Biochemist: One serine, in a helix of the target, is hydrogen-bonded through both its side chain and its backbone to a strand of the starting minibinder. The target is a bacterial transport-associated OB type 1 domain-containing protein.

Target: MMSLELDVKIGVGTKVILGVKASSVAIAKDFSGELSYANQLELVIQNIQEGELLCSLDLKAKNFELESIITLASKNRMKLQVTDTITALIKSSDLYITAVL

Starting binder: GPPRFSPETQREFAAILDEALRAARDGPQKIYAARSSDGRALLVAIAIRNSLMVVALLKTESGRWLKASLDVDDVSRTADEILDRLDEQFRNQ

Predicted complex (target, then binder):
Amino acid sequence: MMSLELDVKIGVGTKVILGVKASSVAIAKDFSGELSYANQLELVIQNIQEGELLCSLDLKAKNFELESIITLASKNRMKLQVTDTITALIKSSDLYITAVL
Amino acid sequence: GPPRFSPETQREFAAILDEALRAARDGPQKIYAARSSDGRALLVAIAIRNSLMVVALLKTESGRWLKASLDVDDVSRTADEILDRLDEQFRNQ
């Protein structure tokens, strides 16, 4: 099984580039309730690139950028649009440091 | 010796984690990154509302980099407790 990888670009004092597999980023929109994910990042959709079966989301907050891949069916069901605020769900074990600077 | 943070690195990274824990308790999304003075370790801490993601790298005597990571969903934990858990992961590799 093939998976996509993406880089998380974060600007802080020490210059480090983080990556996360796109398939390891889950998206929630307008959700209320409890989630087992501790890491719930509030991000804004900057761009949506649709393929035949999959959809790439470019997500941003102040000092955070990442990419998530979801199914096109999920994007359509959730009615995701550029400028939507969503919650990204990530586990630290899925992050990697590409170590740049 | 078994792979672990040096005492100096523990002091340096504890200071960064203290800041990250304070940010996580206040709710702003922030990222912290540090390179240890000995050049053998890297720390990244991502403060999220009431939680912290931590990823660390440690260079072994042979020059190989090890990775440890921790999701901290109880931000009342201390920086030293977080560092001890990361060291435990390094030792198990």

Structural biologist: That serine is the target's Ser92. All the structures here are models, so every effect on binding is a prediction. Edited residues are always the binder's, and the partners they touch are the target's.

Biochemist: Take R35I+S69T+D71S. Arg35 grazes Thr14 and Leu101, Ser69 rests on Ser92, and Asp71 hydrogen-bonds to Asn39 and Ser92. Does this compromise binding?

Structural biologist: Yes, severely, by prediction, and no reliable pose emerges. Shortening Asp71 may break its hydrogen bonds, though any of the edits could be responsible.

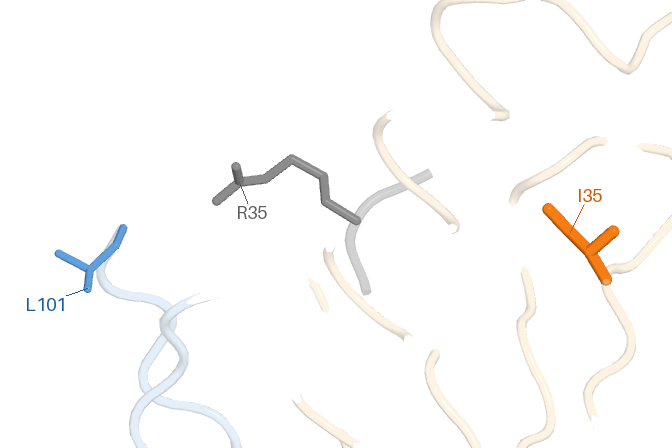
R35I near target Leu101, overlaid on the parent's pose, with old side chains gray, new ones orange and target residues blue. Only one of the repeated predictions is pictured each time, with dashes for its possible hydrogen bonds; the text counts only contacts that most of the models share.

Biochemist: Which way does affinity move with L52G+M53V+L57A? On strand three, Leu52 brushes Asn39, Met53 lies against Asn39, Ile90, Ser92 and Leu95, and Leu57 meets Ile97.

Structural biologist: Sharply downward in the model, with no dependable placement. All three side chains shrink, probably sacrificing nonpolar packing.

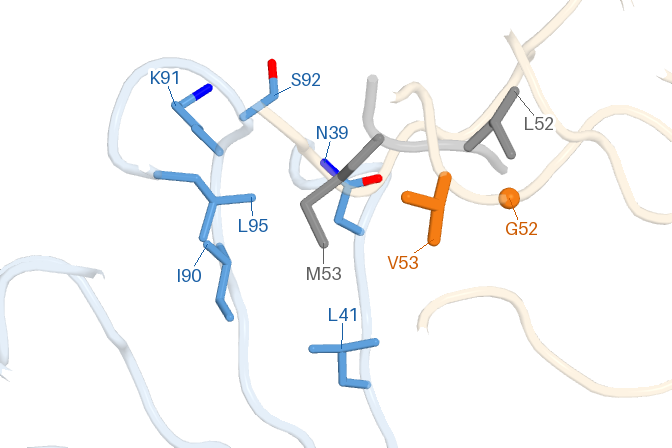
M53V and L52G overlaid near target Asn39, Ile90 and Leu95.

Biochemist: Does A33D+L57Y+S69A tend to improve or spoil binding? Ala33, on strand one, only skims Val16; Leu57 touches Ile97, and Ser69 touches Ser92.

Structural biologist: It greatly improves predicted binding and becomes the parent sequence, the design that candidates are built on and compared with. Asp33 hydrogen-bonds to the backbone of Thr14, Lys15 and Val16, Tyr57 adds a bond to Ile97's backbone, and Ala69 also reaches Ser93. Satisfying exposed backbone groups plausibly explains the gain, but the edits share the credit.

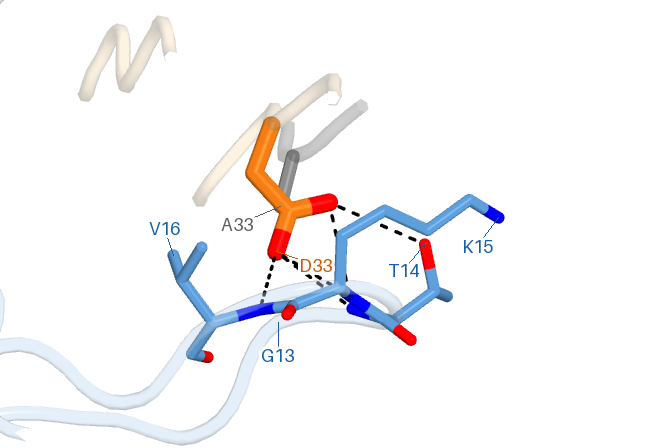
A33D beside target Gly13, Thr14, Lys15 and Val16.

Biochemist: For D33G+A34I+K67Y, give the direction of any change. Asp33 holds that backbone stretch, Ala34 grazes Lys15, and Lys67 bonds to the backbone of Ser93 and Leu95.

Structural biologist: Downward: modelled binding deteriorates badly, and the pose is uncertain. Two sets of backbone anchors are probably lost together.

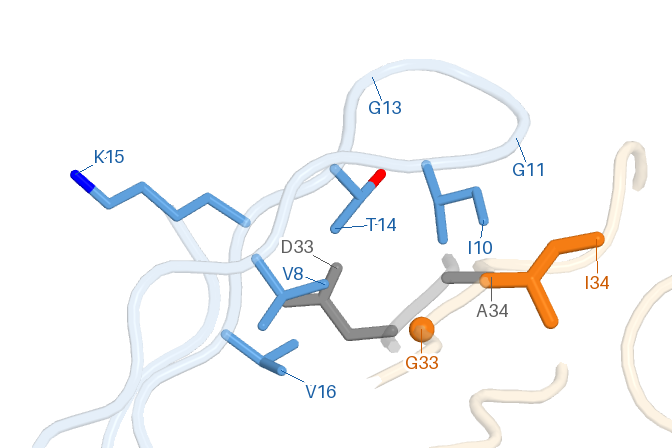
D33G and A34I near target Thr14, Lys15 and Val16.

Biochemist: Does M53I+A69V+D71N compromise binding relative to the parent sequence? All three original residues contact Ser92.

Structural biologist: Yes, it is predicted to be far weaker, without a trustworthy complex. Branching near the backbone may crowd Ser92, and asparagine lacks aspartate's charge.

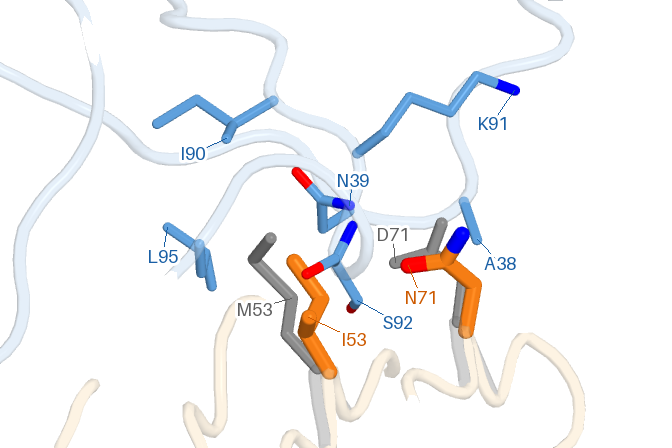
M53I and D71N overlaid near target Asn39 and Ser92.

Biochemist: Where does Q29V+V44K+Y57W take affinity? Gln29, in a loop, touches Leu41 and Phe64 and bonds to Glu42's backbone. Val44 meets Leu18 and Ile97, and Tyr57 holds Ile97.

Structural biologist: Far downward, as computed, with no settled pose. Lysine brings charge to a greasy patch, a likely cost, while the glutamine amide and tyrosine hydroxyl both disappear.

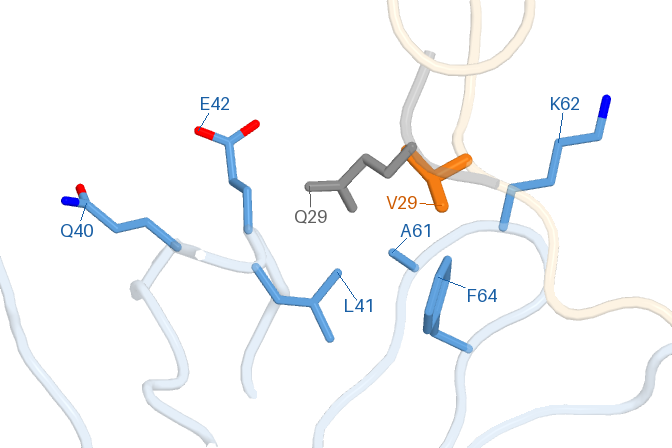
Q29V overlaid near target Leu41, Glu42 and Phe64.

Biochemist: Is D33T+D71Y+D73I likely to improve or spoil things? Asp33 bonds to Thr14 through Val16, Asp71 to Asn39 and Ser92, and the loop residue Asp73 leans on Ala38.

Structural biologist: It spoils predicted binding badly, leaving no credible arrangement. The replacements probably cannot reproduce the carboxylates' hydrogen bonds.

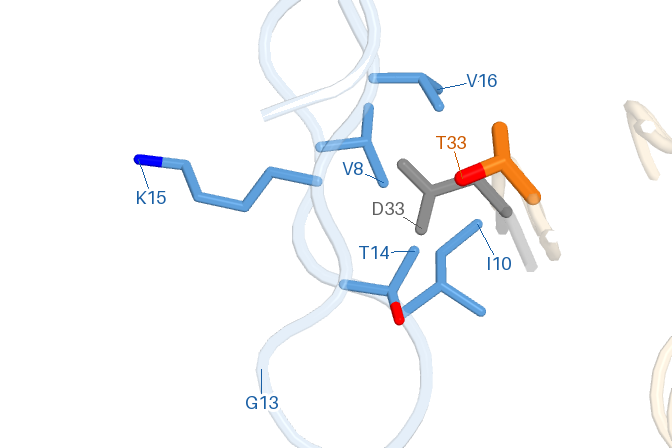
D33T beside target Thr14, Lys15 and Val16.

Biochemist: Give the direction for S51I+Y57L+D73M. Ser51 and Asp73 both contact Ala38, the serine bonding to its backbone as Tyr57 does to Ile97's.

Structural biologist: Steeply downward in the prediction, and the binder cannot be placed reliably. Losing two hydroxyls may leave those backbone groups unpaired.

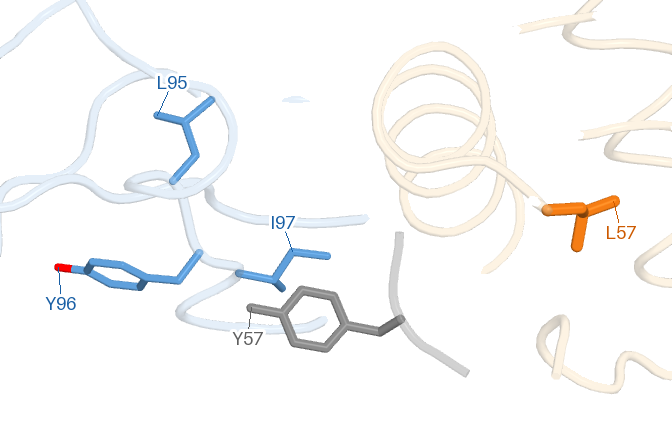
Y57L overlaid near target Leu95, Tyr96 and Ile97.

Biochemist: Does A34G+A69Y+D71N compromise binding? Ala34 brushes Lys15, Ala69 sits against Ser92 and Ser93, and Asp71 bonds to Asn39 and Ser92.

Structural biologist: Yes, the computed loss is large and the pose unresolved. Tyrosine may be too big for position 69, although D71N confounds that reading.

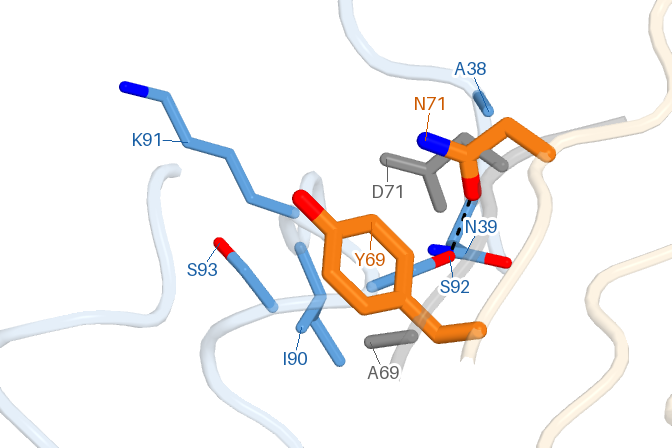
D71N and A69Y near target Asn39, Ser92 and Ser93.

Biochemist: Which way does affinity go with D33A+S62D? Asp33 grips the Thr14 to Val16 stretch, whereas Ser62, in a loop, has no lasting target contact.

Structural biologist: The predicted affinity falls a long way, with no convincing pose. That points toward Asp33's lost hydrogen bonds, though an indirect effect of S62D remains possible.

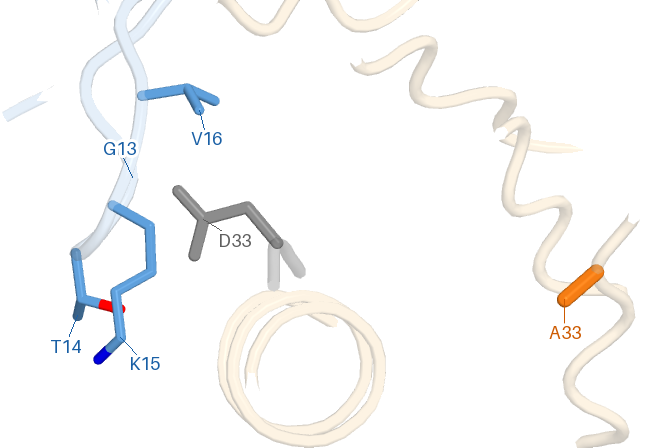
D33A overlaid near target Thr14, Lys15 and Val16.

Biochemist: Does M53L+K67F tend to help or hurt? Met53 nestles among Asn39, Ile90, Ser92 and Leu95, and Lys67 bonds to the Ser93 and Leu95 backbone.

Structural biologist: It hurts greatly in the model, which finds no firm placement. Phenylalanine's ring cannot donate those bonds, and leucine may lack methionine's reach.

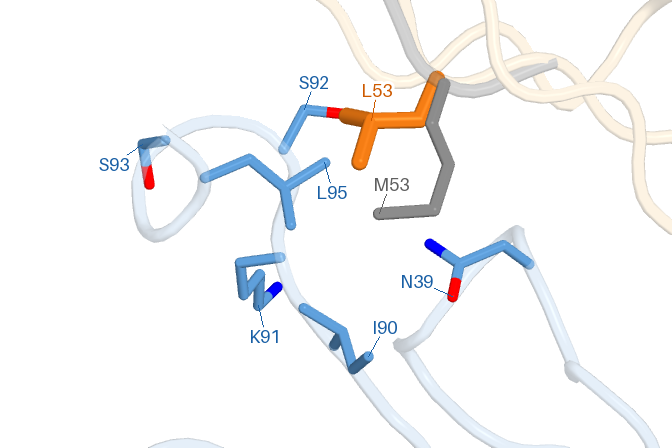
M53L overlaid near target Ile90, Ser92 and Leu95.

Biochemist: For L42N+V54I, what is the direction? Leu42, on strand two, covers Ile97 and Val100; Val54 scarcely reaches Ser92.

Structural biologist: Downward: binding is expected to be much poorer, and the pose is doubtful. A polar amide presumably suits those hydrophobic partners badly.

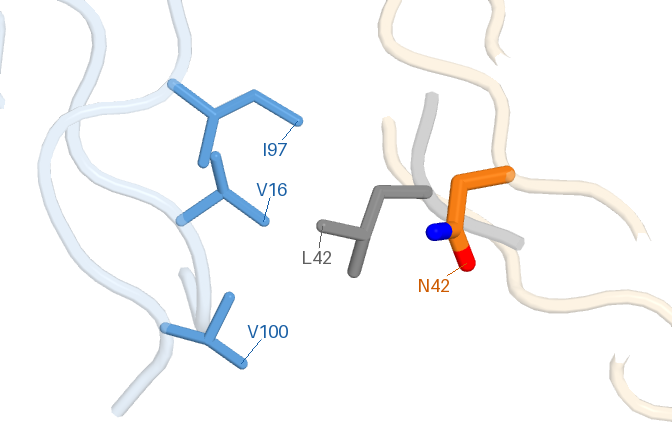
L42N near target Val16, Ile97 and Val100.

Biochemist: Does I31Y+K67Y compromise binding? Ile31 lies against Gly11 and Phe64, and Lys67 holds the Ser93 and Leu95 backbone.

Structural biologist: Yes, heavily, as predicted, with no clear binding mode. Each aromatic replacement of Lys67 so far accompanies a large loss, suggesting its amine matters, but none comes alone.

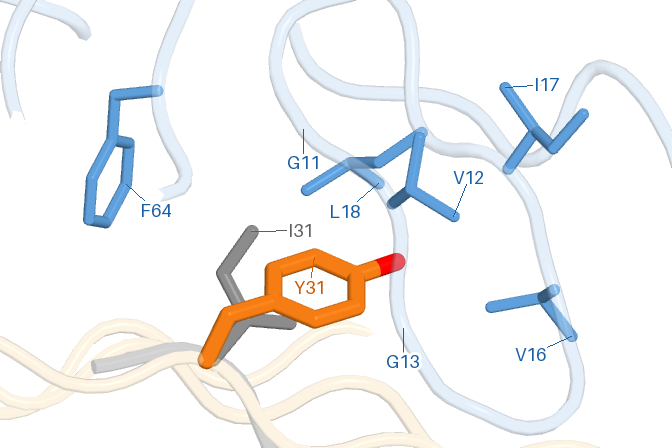
I31Y overlaid near target Gly11, Val16 and Phe64.

Biochemist: Where does affinity move with I48S+A69S? Ile48 rests on Asn39, Gln40 and Leu41, and Ala69 on Ser92 and Ser93.

Structural biologist: Upward, in the prediction, so this becomes the parent sequence. Ser48 trades packing for a hydrogen bond to Gln40's backbone, which may suit that largely polar loop. Ser69, the starting residue restored, touches just Ser92.

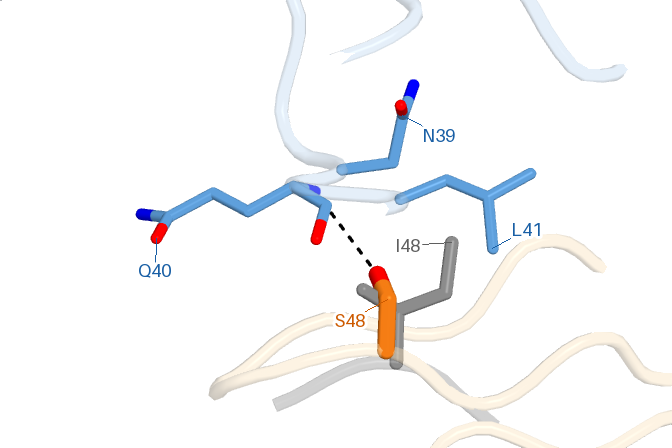
I48S beside target Asn39, Gln40 and Leu41.

Biochemist: Does Q29P+I31L+D33A improve or spoil binding? Gln29 touches Leu41 and bonds to Glu42's backbone, Ile31 meets Phe64, and Asp33 bonds to the Lys15 and Val16 backbone.

Structural biologist: It spoils modelled binding considerably. Pro29 contacts Phe64, Leu31 merely skims Val16 and Leu18, and Ala33 touches Thr14 and Val16. The backbone bonds from positions 29, 33 and 48 vanish, probably outweighing new bonds from Ser51 and Asp71 to Asn39.

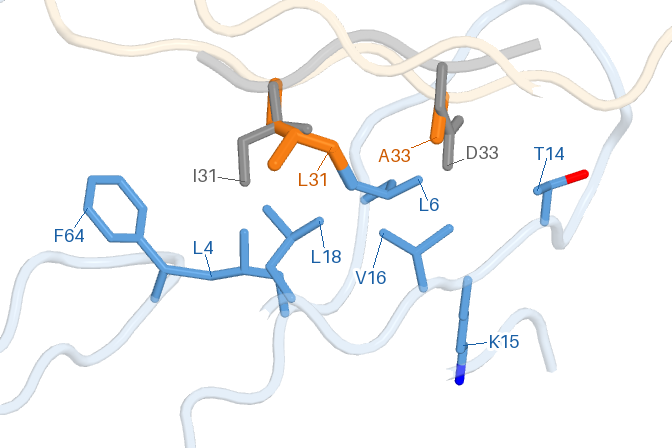
I31L and D33A near target Thr14, Val16, Leu18 and Phe64.

Biochemist: Give the direction for K30T+A34D+V44A. Lys30 grazes Phe64, Ala34 grazes Lys15, and Val44 sits on Leu18 and Ile97.

Structural biologist: Upward: predicted binding improves, making this the parent sequence. Asp34 forms a salt bridge with Lys15, the likeliest contributor, though not isolated. Thr30 brushes Asn63 and Phe64, Ala44 keeps only Leu18, and Ser48 loses its bond to Gln40.

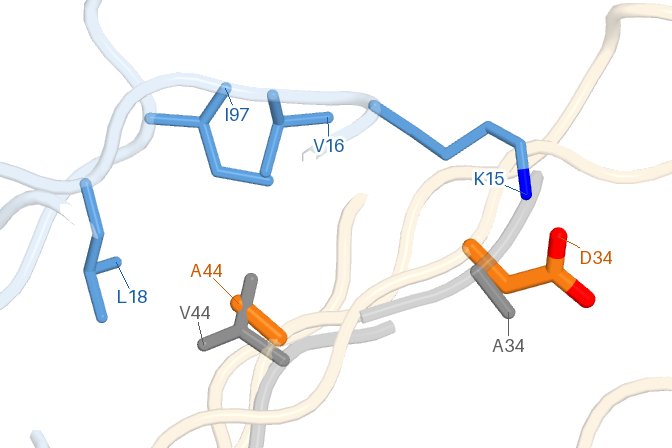
V44A and A34D near target Lys15, Leu18 and Ile97.

Biochemist: Does M53R+D71E compromise binding? Met53 contacts Asn39, Ile90, Ser92 and Leu95, and Asp71 hydrogen-bonds to Ser92.

Structural biologist: Yes, the prediction is far worse, with no reliable pose. Arginine puts charge beside nonpolar residues, and glutamate may overshoot Ser92.

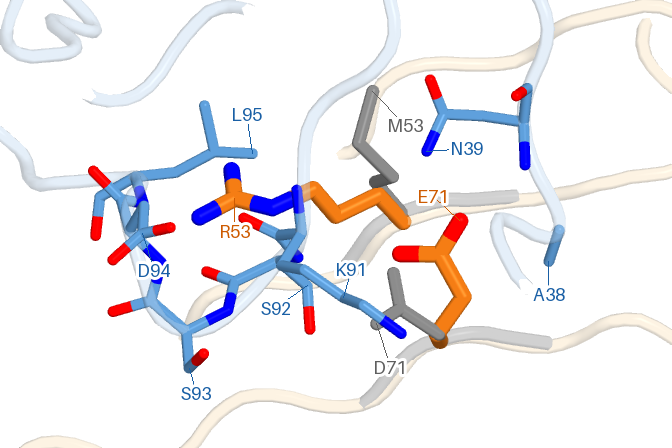
M53R and D71E overlaid near target Asn39, Ser92 and Leu95.

Biochemist: Which design comes out best overall?

Structural biologist: The one carrying K30T+D33's parent edit A33D+A34D+V44A+I48S+L57Y, six changes from the start. Its interface is confidently modelled, and it is predicted to bind far better than the starting binder.

Final binder: GPPRFSPETQREFAAILDEALRAARDGPQTIYDDRSSDGRALLAAIASRNSLMVVAYLKTESGRWLKASLDVDDVSRTADEILDRLDEQFRNQ

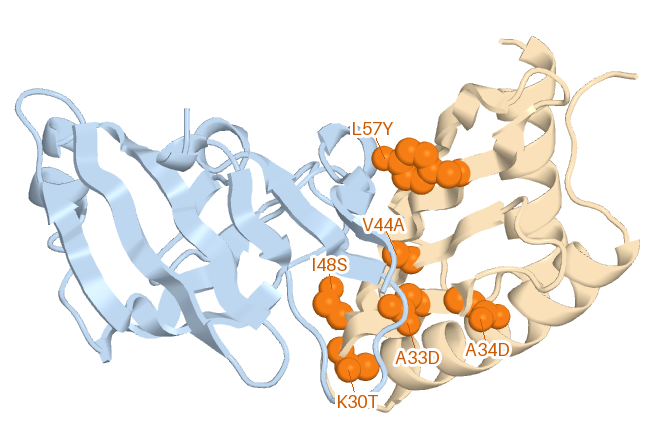
The final complex, with the target pale blue, the binder pale orange and side chains that differ from the start as orange spheres.

Biochemist: What does this target want from a binder?

Structural biologist: The predictions favor polar side chains that reach its exposed backbone: binder Asp33 at Lys15 and Val16, Tyr57 at Ile97, Lys67 at Ser93 and Leu95, Gln29 at Glu42, and Ser51 at Ala38. They also favor Asp34 opposite Lys15. Target Ser92 is held by the binder's Asp71 and the backbone of Leu70, with serine or alanine at 69 and flexible Met53 alongside.

Nonpolar packing completes the interface: binder Ile31 and Ile46 on Phe64, Leu42 on Ile97 and Val100, and Ala44 on Leu18. The models argue against replacing Asp33, Met53 or Asp71, against aromatics at 67, bulk at 69, and polar or charged residues at 42 and 44. Because the edits come in groups, each preference remains an inference.